# Substitutions in a nanobody modelled against the toxin RelE

The target was RelE, the toxin of a bacterial addiction module. Its binding site combined a helical surface with neighbouring strands and a loop, and the binder was a 124-residue nanobody (VHH). Nothing was measured: all structures and outcomes described here are computational predictions.

Target sequence: MDYNFWFRAPRREGHRDLCRLDGSVRLRVLKALDKIAANPRPSSGSEPGYGKPLGNSGGTNLTGLFKVKLKRDGVRIVYKLEERDGVMLVIVIGMRTDDEVYREAARRKRAHGM

Starting nanobody sequence: EVQLVESGGGLVQPGGSLRLSCAASRFTYSTGFMYWVRQAPGKGLEWVSEIDQEGGTTKYPDSVKGRFTISRDNAKNTLYLQMNSLRPEDTAVYYCAALEFKGRGDWIRPTLYRGQGTLVTVSS

Predicted complex (target, then binder):
Amino acid sequence: MDYNFWFRAPRREGHRDLCRLDGSVRLRVLKALDKIAANPRPSSGSEPGYGKPLGNSGGTNLTGLFKVKLKRDGVRIVYKLEERDGVMLVIVIGMRTDDEVYREAARRKRAHGM
Amino acid sequence: EVQLVESGGGLVQPGGSLRLSCAASRFTYSTGFMYWVRQAPGKGLEWVSEIDQEGGTTKYPDSVKGRFTISRDNAKNTLYLQMNSLRPEDTAVYYCAALEFKGRGDWIRPTLYRGQGTLVTVSS
Repeated sequence: MDYNFWFRAPRREGHRDLCRLDGSVRLRVLKALDKIAANPRPSSGSEPGYGKPLGNSGGTNLTGLFKVKLKRDGVRIVYKLEERDGVMLVIVIGMRTDDEVYREAARRKRAHGM
Repeated sequence: EVQLVESGGGLVQPGGSLRLSCAASRFTYSTGFMYWVRQAPGKGLEWVSEIDQEGGTTKYPDSVKGRFTISRDNAKNTLYLQMNSLRPEDTAVYYCAALEFKGRGDWIRPTLYRGQGTLVTVSS
């Protein structure tokens, strides 16, 4: 099942993350988001997949979220899948360490009742 | 559907100047970005300029800063790239691109549009 990626307009945090990137990085991130949305779950057997599922670790609860790291740009993308509607909700885009991205994702998850 | 058509490419000597144009149709000036990107022979796409649709904020990589100027004419729905002090390494196909954000209620989806490109050759 193909997904379409979306940002959440209230507070616009994921949208602002995208807009803060330098132009070349932003364009590569957009291309990557389309690819991730086509195969957003972890790979399974011979099936390709990009997402790494996240869990509850180190006092941060990221259960139900997925992550992809874009190694070229050092960008992490954290997202949630809404299977019923085929929505990949982008929660965080960041040129940060894993720990920083995970803390921000947990904060946004709590703030938006996810 | 947004359409972007570039023009103004050609052959120019090192140190010369060119102005590229990008005619945009069906594109709204809501929140978004417009870009010039280029692809040199045998190379990947390189971002060379950005303009913010709302505030007219412009950005450039160091490789072109001070030589290239992005601008737009809202009345003509046209994006420009003024290229001065051209160098052989500026030889590339130049593409106009537009990032449009469309929303439905509290949800936003970006869509990226790109034109067909125009060739710039800088050679003596």

Residues are numbered sequentially along each chain, without an antibody numbering scheme. In the starting model, the nanobody's CDR3 ran alongside a target strand and loop, with Ile108 and Asp106 making backbone hydrogen bonds to RelE Phe7 and Ala9, respectively. Binder Trp107 lay against target Trp6 and Leu89, and binder Pro110 against target Phe5, Phe7 and Leu30. On the helical surface, binder Phe101 covered target His15, Leu18 and Cys19, while RelE Arg26 formed a salt bridge with binder Glu50 and a hydrogen bond with binder Tyr35. This design was the first lead, and each mutant was built from and compared with the lead current at the time.

## E50R and F101I

The predicted outcome of E50R with F101I for engagement of the target was a large loss. The mutant could not be placed reliably on RelE, so its contacts were unknown. Arginine at CDR2 position 50 put a positive charge where glutamate had paired with target Arg26, and isoleucine at 101 removed the ring covering target His15, Leu18 and Cys19. Charge repulsion was a plausible cause, although the two effects could not be separated. The starting design remained the lead.

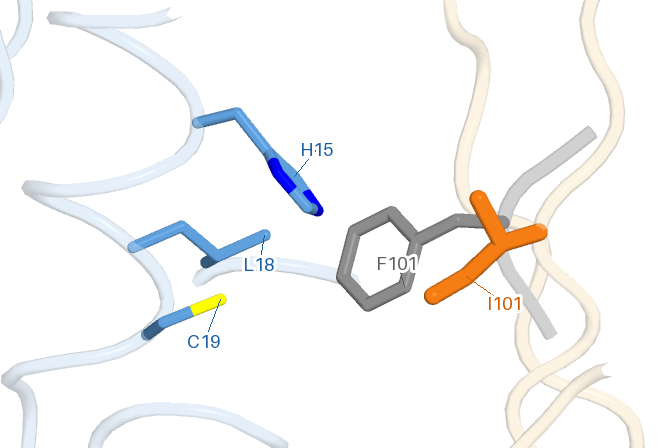
F101I beside target His15, Leu18 and Cys19, with the old side chain in gray, the new one in orange and target residues in blue. Dashes in these pictures mark polar contacts in a single prediction; the text follows the consensus of the predictions, so the two can differ.

## F101I, D106L, I108M and P110F

The modelled interaction with the target suffered when F101I, D106L, I108M and P110F were combined. Binder Ile101 only grazed target His15, and the nanobody shifted: the backbone bond from position 106 moved from RelE Ala9 to Arg11, and that from 108 moved from Phe7 to Ala9. Binder Phe110 settled against target Phe7, Ala9 and Leu18. CDR3 had apparently slid along the target, perhaps to accommodate the larger residue at 110, and the mutant was set aside.

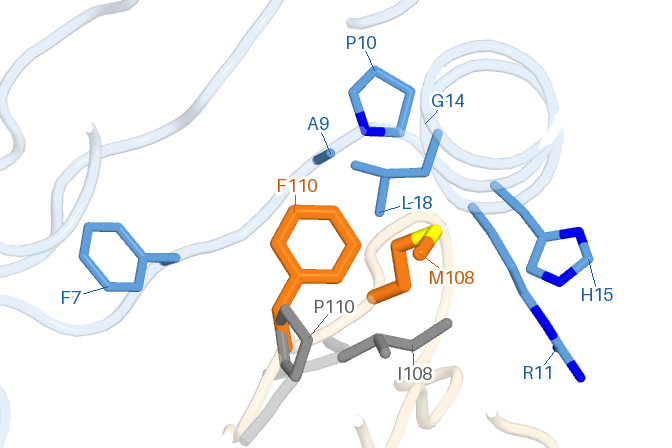
I108M and P110F with nearby target residues, including Phe7, Ala9, Arg11, His15 and Leu18.

## D106G

In the D106G mutant, the binder's predicted hold on the target was essentially unchanged. Glycine gave up the contact with RelE Pro10 but kept the backbone hydrogen bond to Ala9. Main-chain bonds need no particular side chain, which suggested that the aspartate itself had contributed little. The current lead was retained.

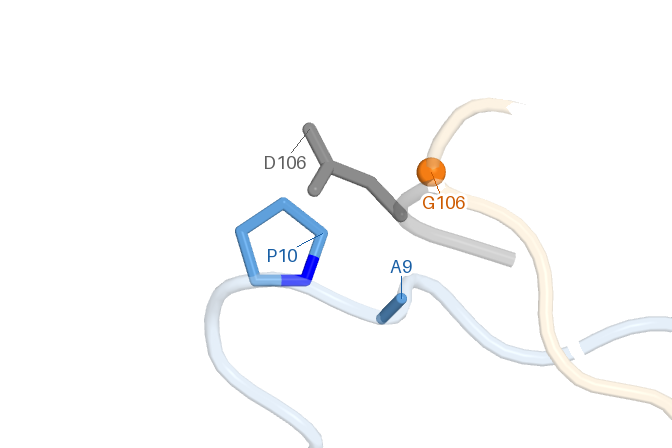
D106G beside target Ala9 and Pro10.

## D106G and W107F

With D106G and W107F together, the nanobody was predicted to bind much like the current lead. Binder Gly106 again bonded to the backbone of target Ala9, while Phe107 preserved the packing against RelE Trp6 and Leu89 and also met Arg8. A smaller aromatic ring thus seemed sufficient at 107, but neither substitution was carried forward.

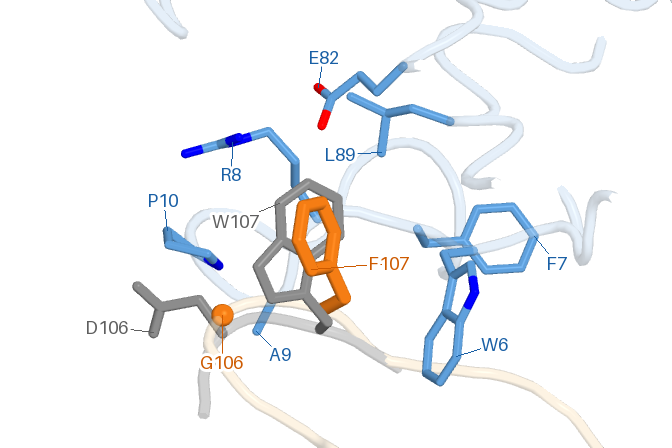
W107F and D106G with nearby target residues, including Trp6, Arg8, Ala9 and Leu89.

## D106E and R109K

For the binder carrying D106E and R109K, the computed association was on par with the current lead. The longer Glu106 reached target Arg8 to form a salt bridge. Binder Lys109 kept the contacts with RelE Trp6 and the Phe5 backbone but lost those that arginine had made with Asn4. The gain and loss may have cancelled, or both may have mattered little. The lead did not change.

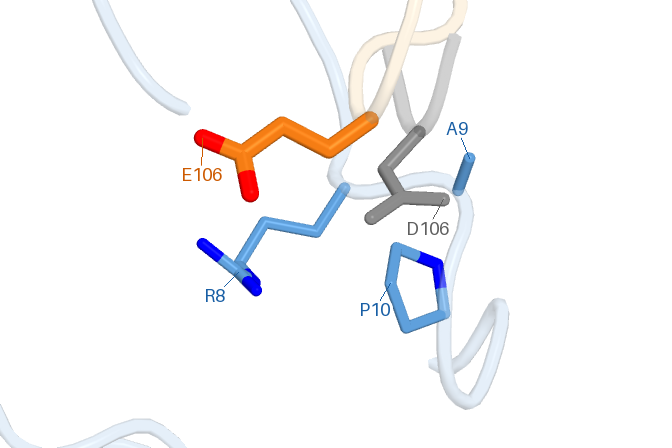
D106E beside target Arg8, Ala9 and Pro10.

## D106V and P110W

The expected outcome of D106V with P110W was a loss of engagement. Binder Trp110 lay against target Phe7 and Leu33, giving up proline's contacts with Phe5 and Leu30. The nanobody shifted again, its Val106 bonding to RelE Arg11 and its Arg109 releasing the RelE Phe5 backbone. Both shifted mutants combined a bulky aromatic at 110 with an aliphatic residue at 106, so crowding at 110 was a likely but unisolated cause. The pair was discarded.

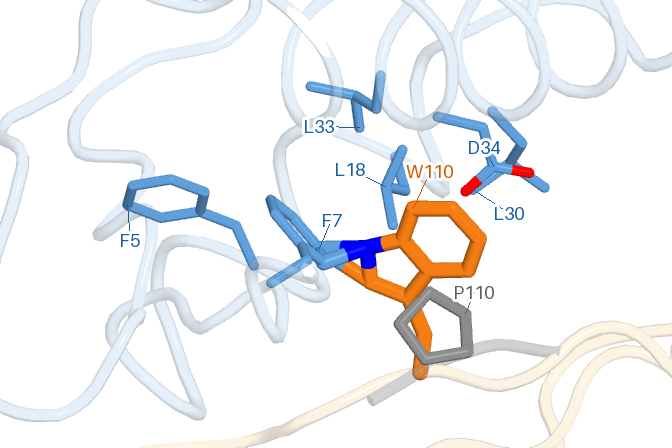
P110W among target Phe5, Phe7, Leu18, Leu30, Leu33 and Asp34.

## L99F

The predicted interaction between the target and the L99F mutant suffered. Leucine at this CDR3 position had rested on RelE Leu30, whereas phenylalanine lay against Leu18 and Arg26. The hydrogen bond from binder Tyr35 to target Arg26 disappeared, suggesting that the larger ring disturbed the arrangement around that arginine. Leucine was kept.

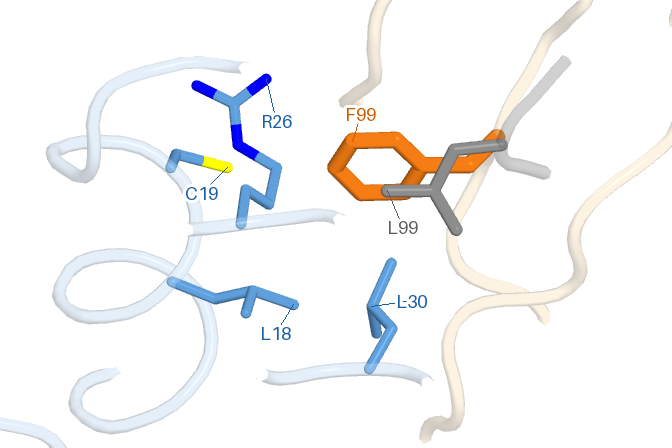
L99F among target Leu18, Cys19, Arg26 and Leu30.

## G103D

In the G103D mutant, the binder's modelled hold on the target was stronger. Glycine at this CDR3 position had made no persistent contact, but aspartate formed a salt bridge with RelE Arg12. Binder Leu99 also gained contact with target Arg26, and binder Ile108 with target His15. The benefit belonged to this single substitution and probably arose from giving a basic target residue an acidic partner. The mutant became the current lead.

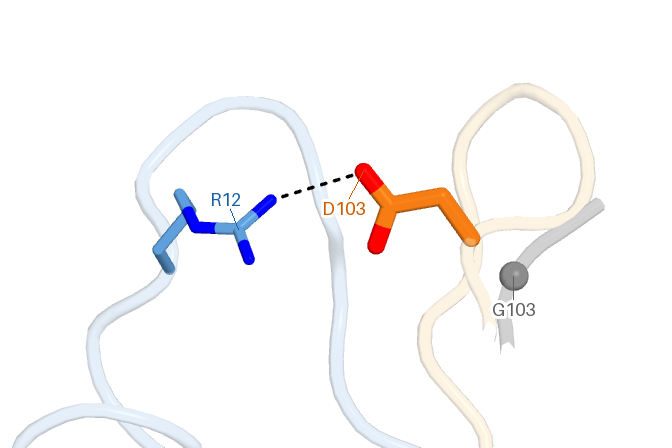
G103D beside target Arg12.

## I108V

With I108V, the nanobody was predicted to bind the target more loosely. In the current lead, Ile108 touched RelE Phe7, Arg8, Ala9, Arg12 and His15. Valine preserved the backbone bond to target Phe7, but its packing was confined to Ala9. Although only a methylene group shorter, it apparently could not fill the space between the target's strand and helix. Isoleucine stayed.

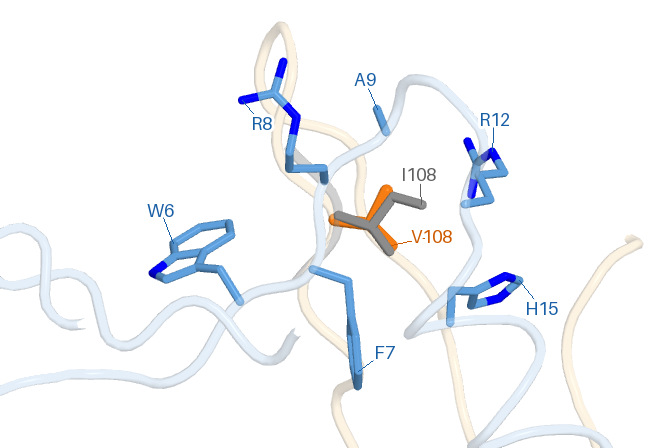
I108V among target Trp6, Phe7, Arg8, Ala9, Arg12 and His15.

## G32R, R104T, D106E and W107Y

For the binder carrying G32R, R104T, D106E and W107Y, the predicted association was favored over the current lead. Arg32 in CDR1 made a new, glancing contact with target Cys19, while binder Thr104 only brushed target Trp6, against which arginine had packed. Binder Glu106 kept the backbone bond to RelE Ala9 but left Pro10, and binder Tyr107 retained RelE Trp6 and Leu89 but not Arg8 or Val87. These mostly diminished contacts did not explain the gain, and no substitution could be credited alone. All four entered the new lead.

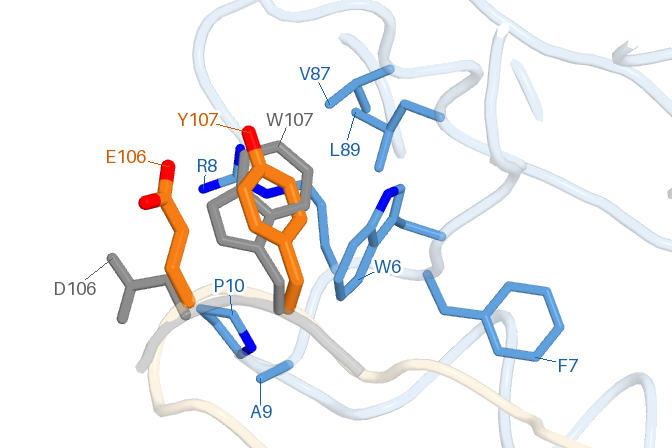
W107Y and D106E with nearby target residues, including Trp6, Arg8, Ala9, Pro10, Val87 and Leu89.

## E106P

The computed outcome of E106P for engagement of the target was a loss. The backbone bond to RelE Ala9 survived, but binder Ile108 no longer packed against target Phe7, and binder Arg109 exchanged packing on target Asn4 for Phe5. Proline restricts the main chain and may have distorted the adjoining stretch of CDR3. Glutamate was retained.

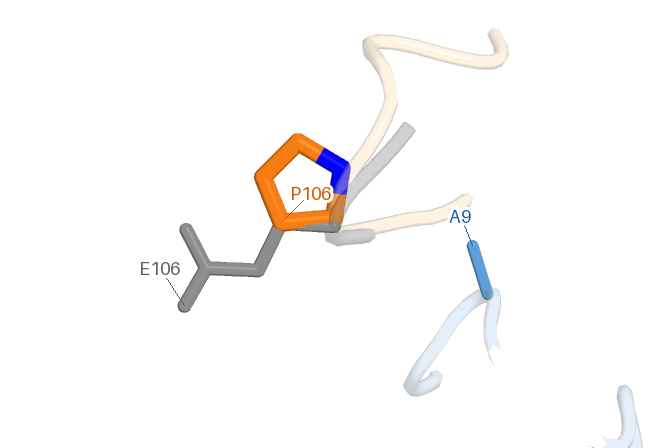
E106P beside target Ala9.

## E54R and G55S

The modelled interaction with the target was largely unaffected by E54R and G55S. Neither CDR2 position made lasting contact with RelE before or after substitution, which probably explained why even a charge reversal was tolerated. The current lead stood.

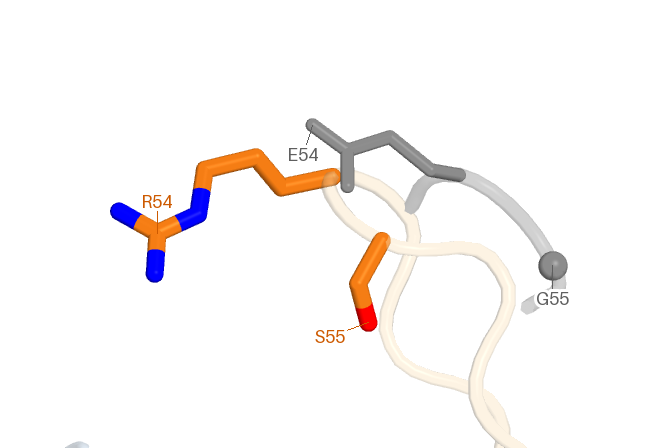
E54R and G55S, with no target residue close enough to be drawn.

## R32A and E106G

In the mutant with R32A and E106G, the binder's predicted hold was far weaker. Binder Ala32 lost the light contact with target Cys19, although Gly106 maintained its backbone bond to RelE Ala9. Elsewhere, the salt bridge from binder Asp103 to target Arg12 broke, and binder Ile108 lost its packing on target Phe7. Glycine at 106 had been harmless in the starting design, so the loss could have reflected removal of Arg32, a more flexible CDR3 in this background, or both. Neither substitution was kept.

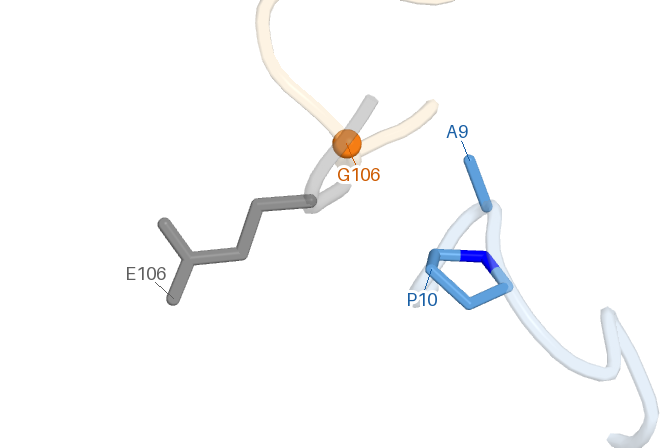
E106G beside target Ala9 and Pro10.

## T31I and G55S

With T31I and G55S, the nanobody was expected to bind the target more tightly. Neither position 31 in CDR1 nor position 55 in CDR2 made steady contact with RelE, before or after. Binder Pro110 gained target Trp6 and lost Leu30, and binder Arg109 left target Asn4, but these changes offered no clear explanation. G55S had brought no gain alongside E54R, which pointed towards T31I without isolating it. Both were carried into the new lead.

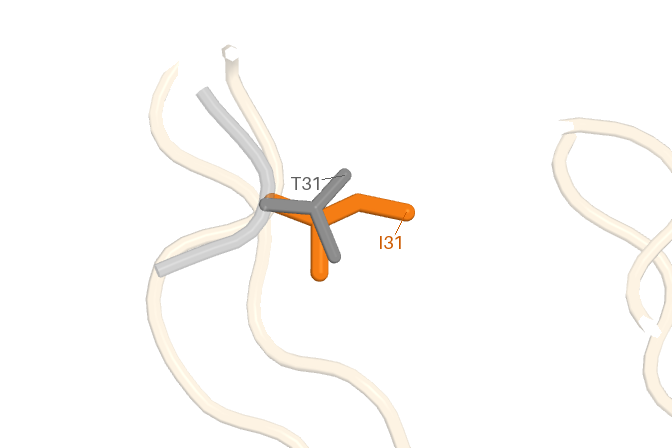
T31I, with no target residue near enough to be shown.

## E50P

For the binder carrying E50P, the computed association was strongly disfavored relative to the current lead. Proline abolished the salt bridge to RelE Arg26, and binder Leu112 lost contact with target Leu27. A new salt bridge between binder Lys59 and target Asp22 did not compensate. Together with the earlier mutant containing E50R, this suggested that the acid at 50 was important, although proline may also have disrupted the nanobody's own strand. Glutamate was kept.

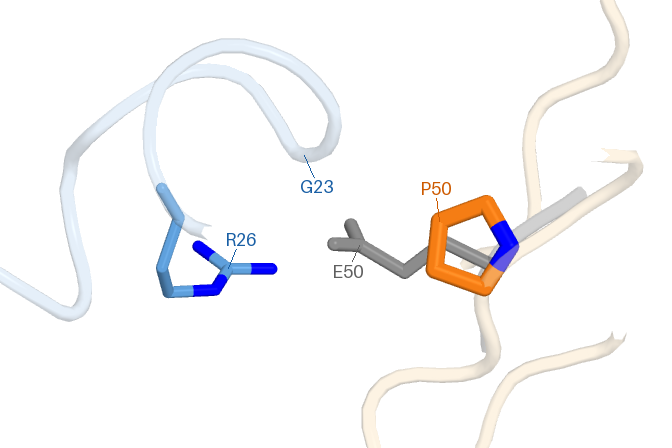
E50P beside target Gly23 and Arg26.

## E106R and R109K

The predicted outcome of E106R with R109K was no appreciable change. Binder Arg106 kept the backbone bond to RelE Ala9 and added a salt bridge to Asp85, while binder Lys109 lay on target Trp6 as arginine had. Salt bridges of either polarity from position 106 had now brought no net benefit, though each was tested alongside R109K. The current lead was retained.

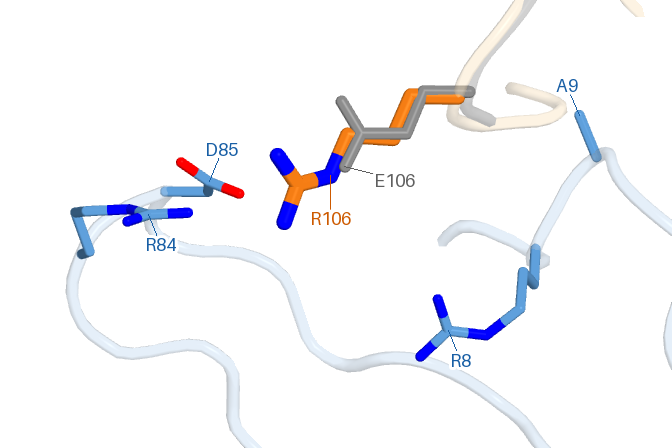
E106R among target Arg8, Ala9, Arg84 and Asp85.

## R32A and S55G

The modelled interaction with the target suffered in the mutant with R32A and S55G. Binder Arg32 had packed against RelE Cys19 in the current lead, and alanine lost that contact. Position 55 remained out of contact, and binder Pro110 parted from target Trp6. Both mutants containing R32A had fared worse, which was consistent with a role for the long side chain, but neither tested it alone. The pair was not adopted.

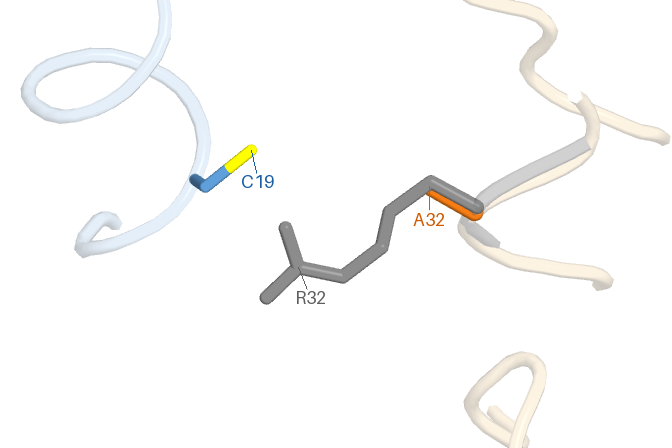
R32A beside target Cys19.

## The final design and the preferences of the site

The best design overall was the lead obtained with T31I and G55S. It carried T31I, G32R, G55S, G103D, R104T, D106E and W107Y, had a confidently modelled interface, and was predicted to engage RelE far better than the starting nanobody.

Final nanobody sequence: EVQLVESGGGLVQPGGSLRLSCAASRFTYSIRFMYWVRQAPGKGLEWVSEIDQESGTTKYPDSVKGRFTISRDNAKNTLYLQMNSLRPEDTAVYYCAALEFKDTGEYIRPTLYRGQGTLVTVSS

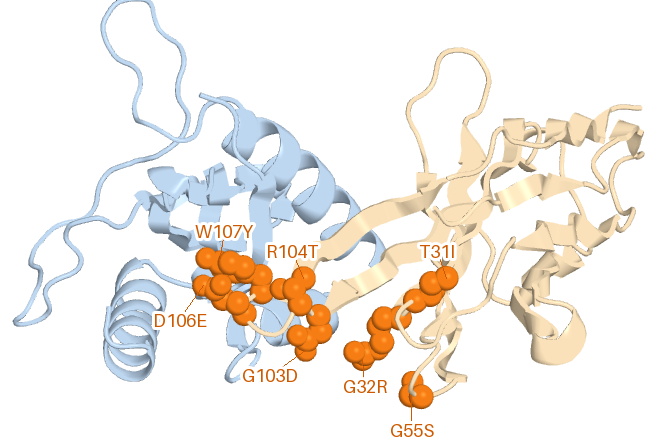
The final complex, with the target in pale blue, the binder in pale orange and side chains that differ from the start as orange spheres.

The predictions favored a binder that met the target's arginines with acids, pairing Glu50 with RelE Arg26 and Asp103 with RelE Arg12. They also favored a CDR3 whose backbone bonded to target Ala9 and Phe7 through positions 106 and 108. Along that binder segment, isoleucine was preferred to valine at 108, any of the tested aromatic rings served at 107, and every lead kept the compact Pro110. Position 106 accepted either charge, and 109 accepted arginine or lysine. Against the target's helices, the favored designs retained binder Phe33, Tyr35, Trp47, Leu99, Phe101 and Leu112, although only Leu99 was tested alone. Binder Arg32 and Ile31 appeared helpful, on the evidence of combined substitutions.

The predictions disfavored replacing the acid at binder position 50 with proline or arginine, placing proline at 106, shortening Ile108 and enlarging Leu99 to phenylalanine. In combination with other changes, they also disfavored alanine at 32, isoleucine at 101 and bulky aromatics at 110, the last of which accompanied a slip of CDR3 along the target.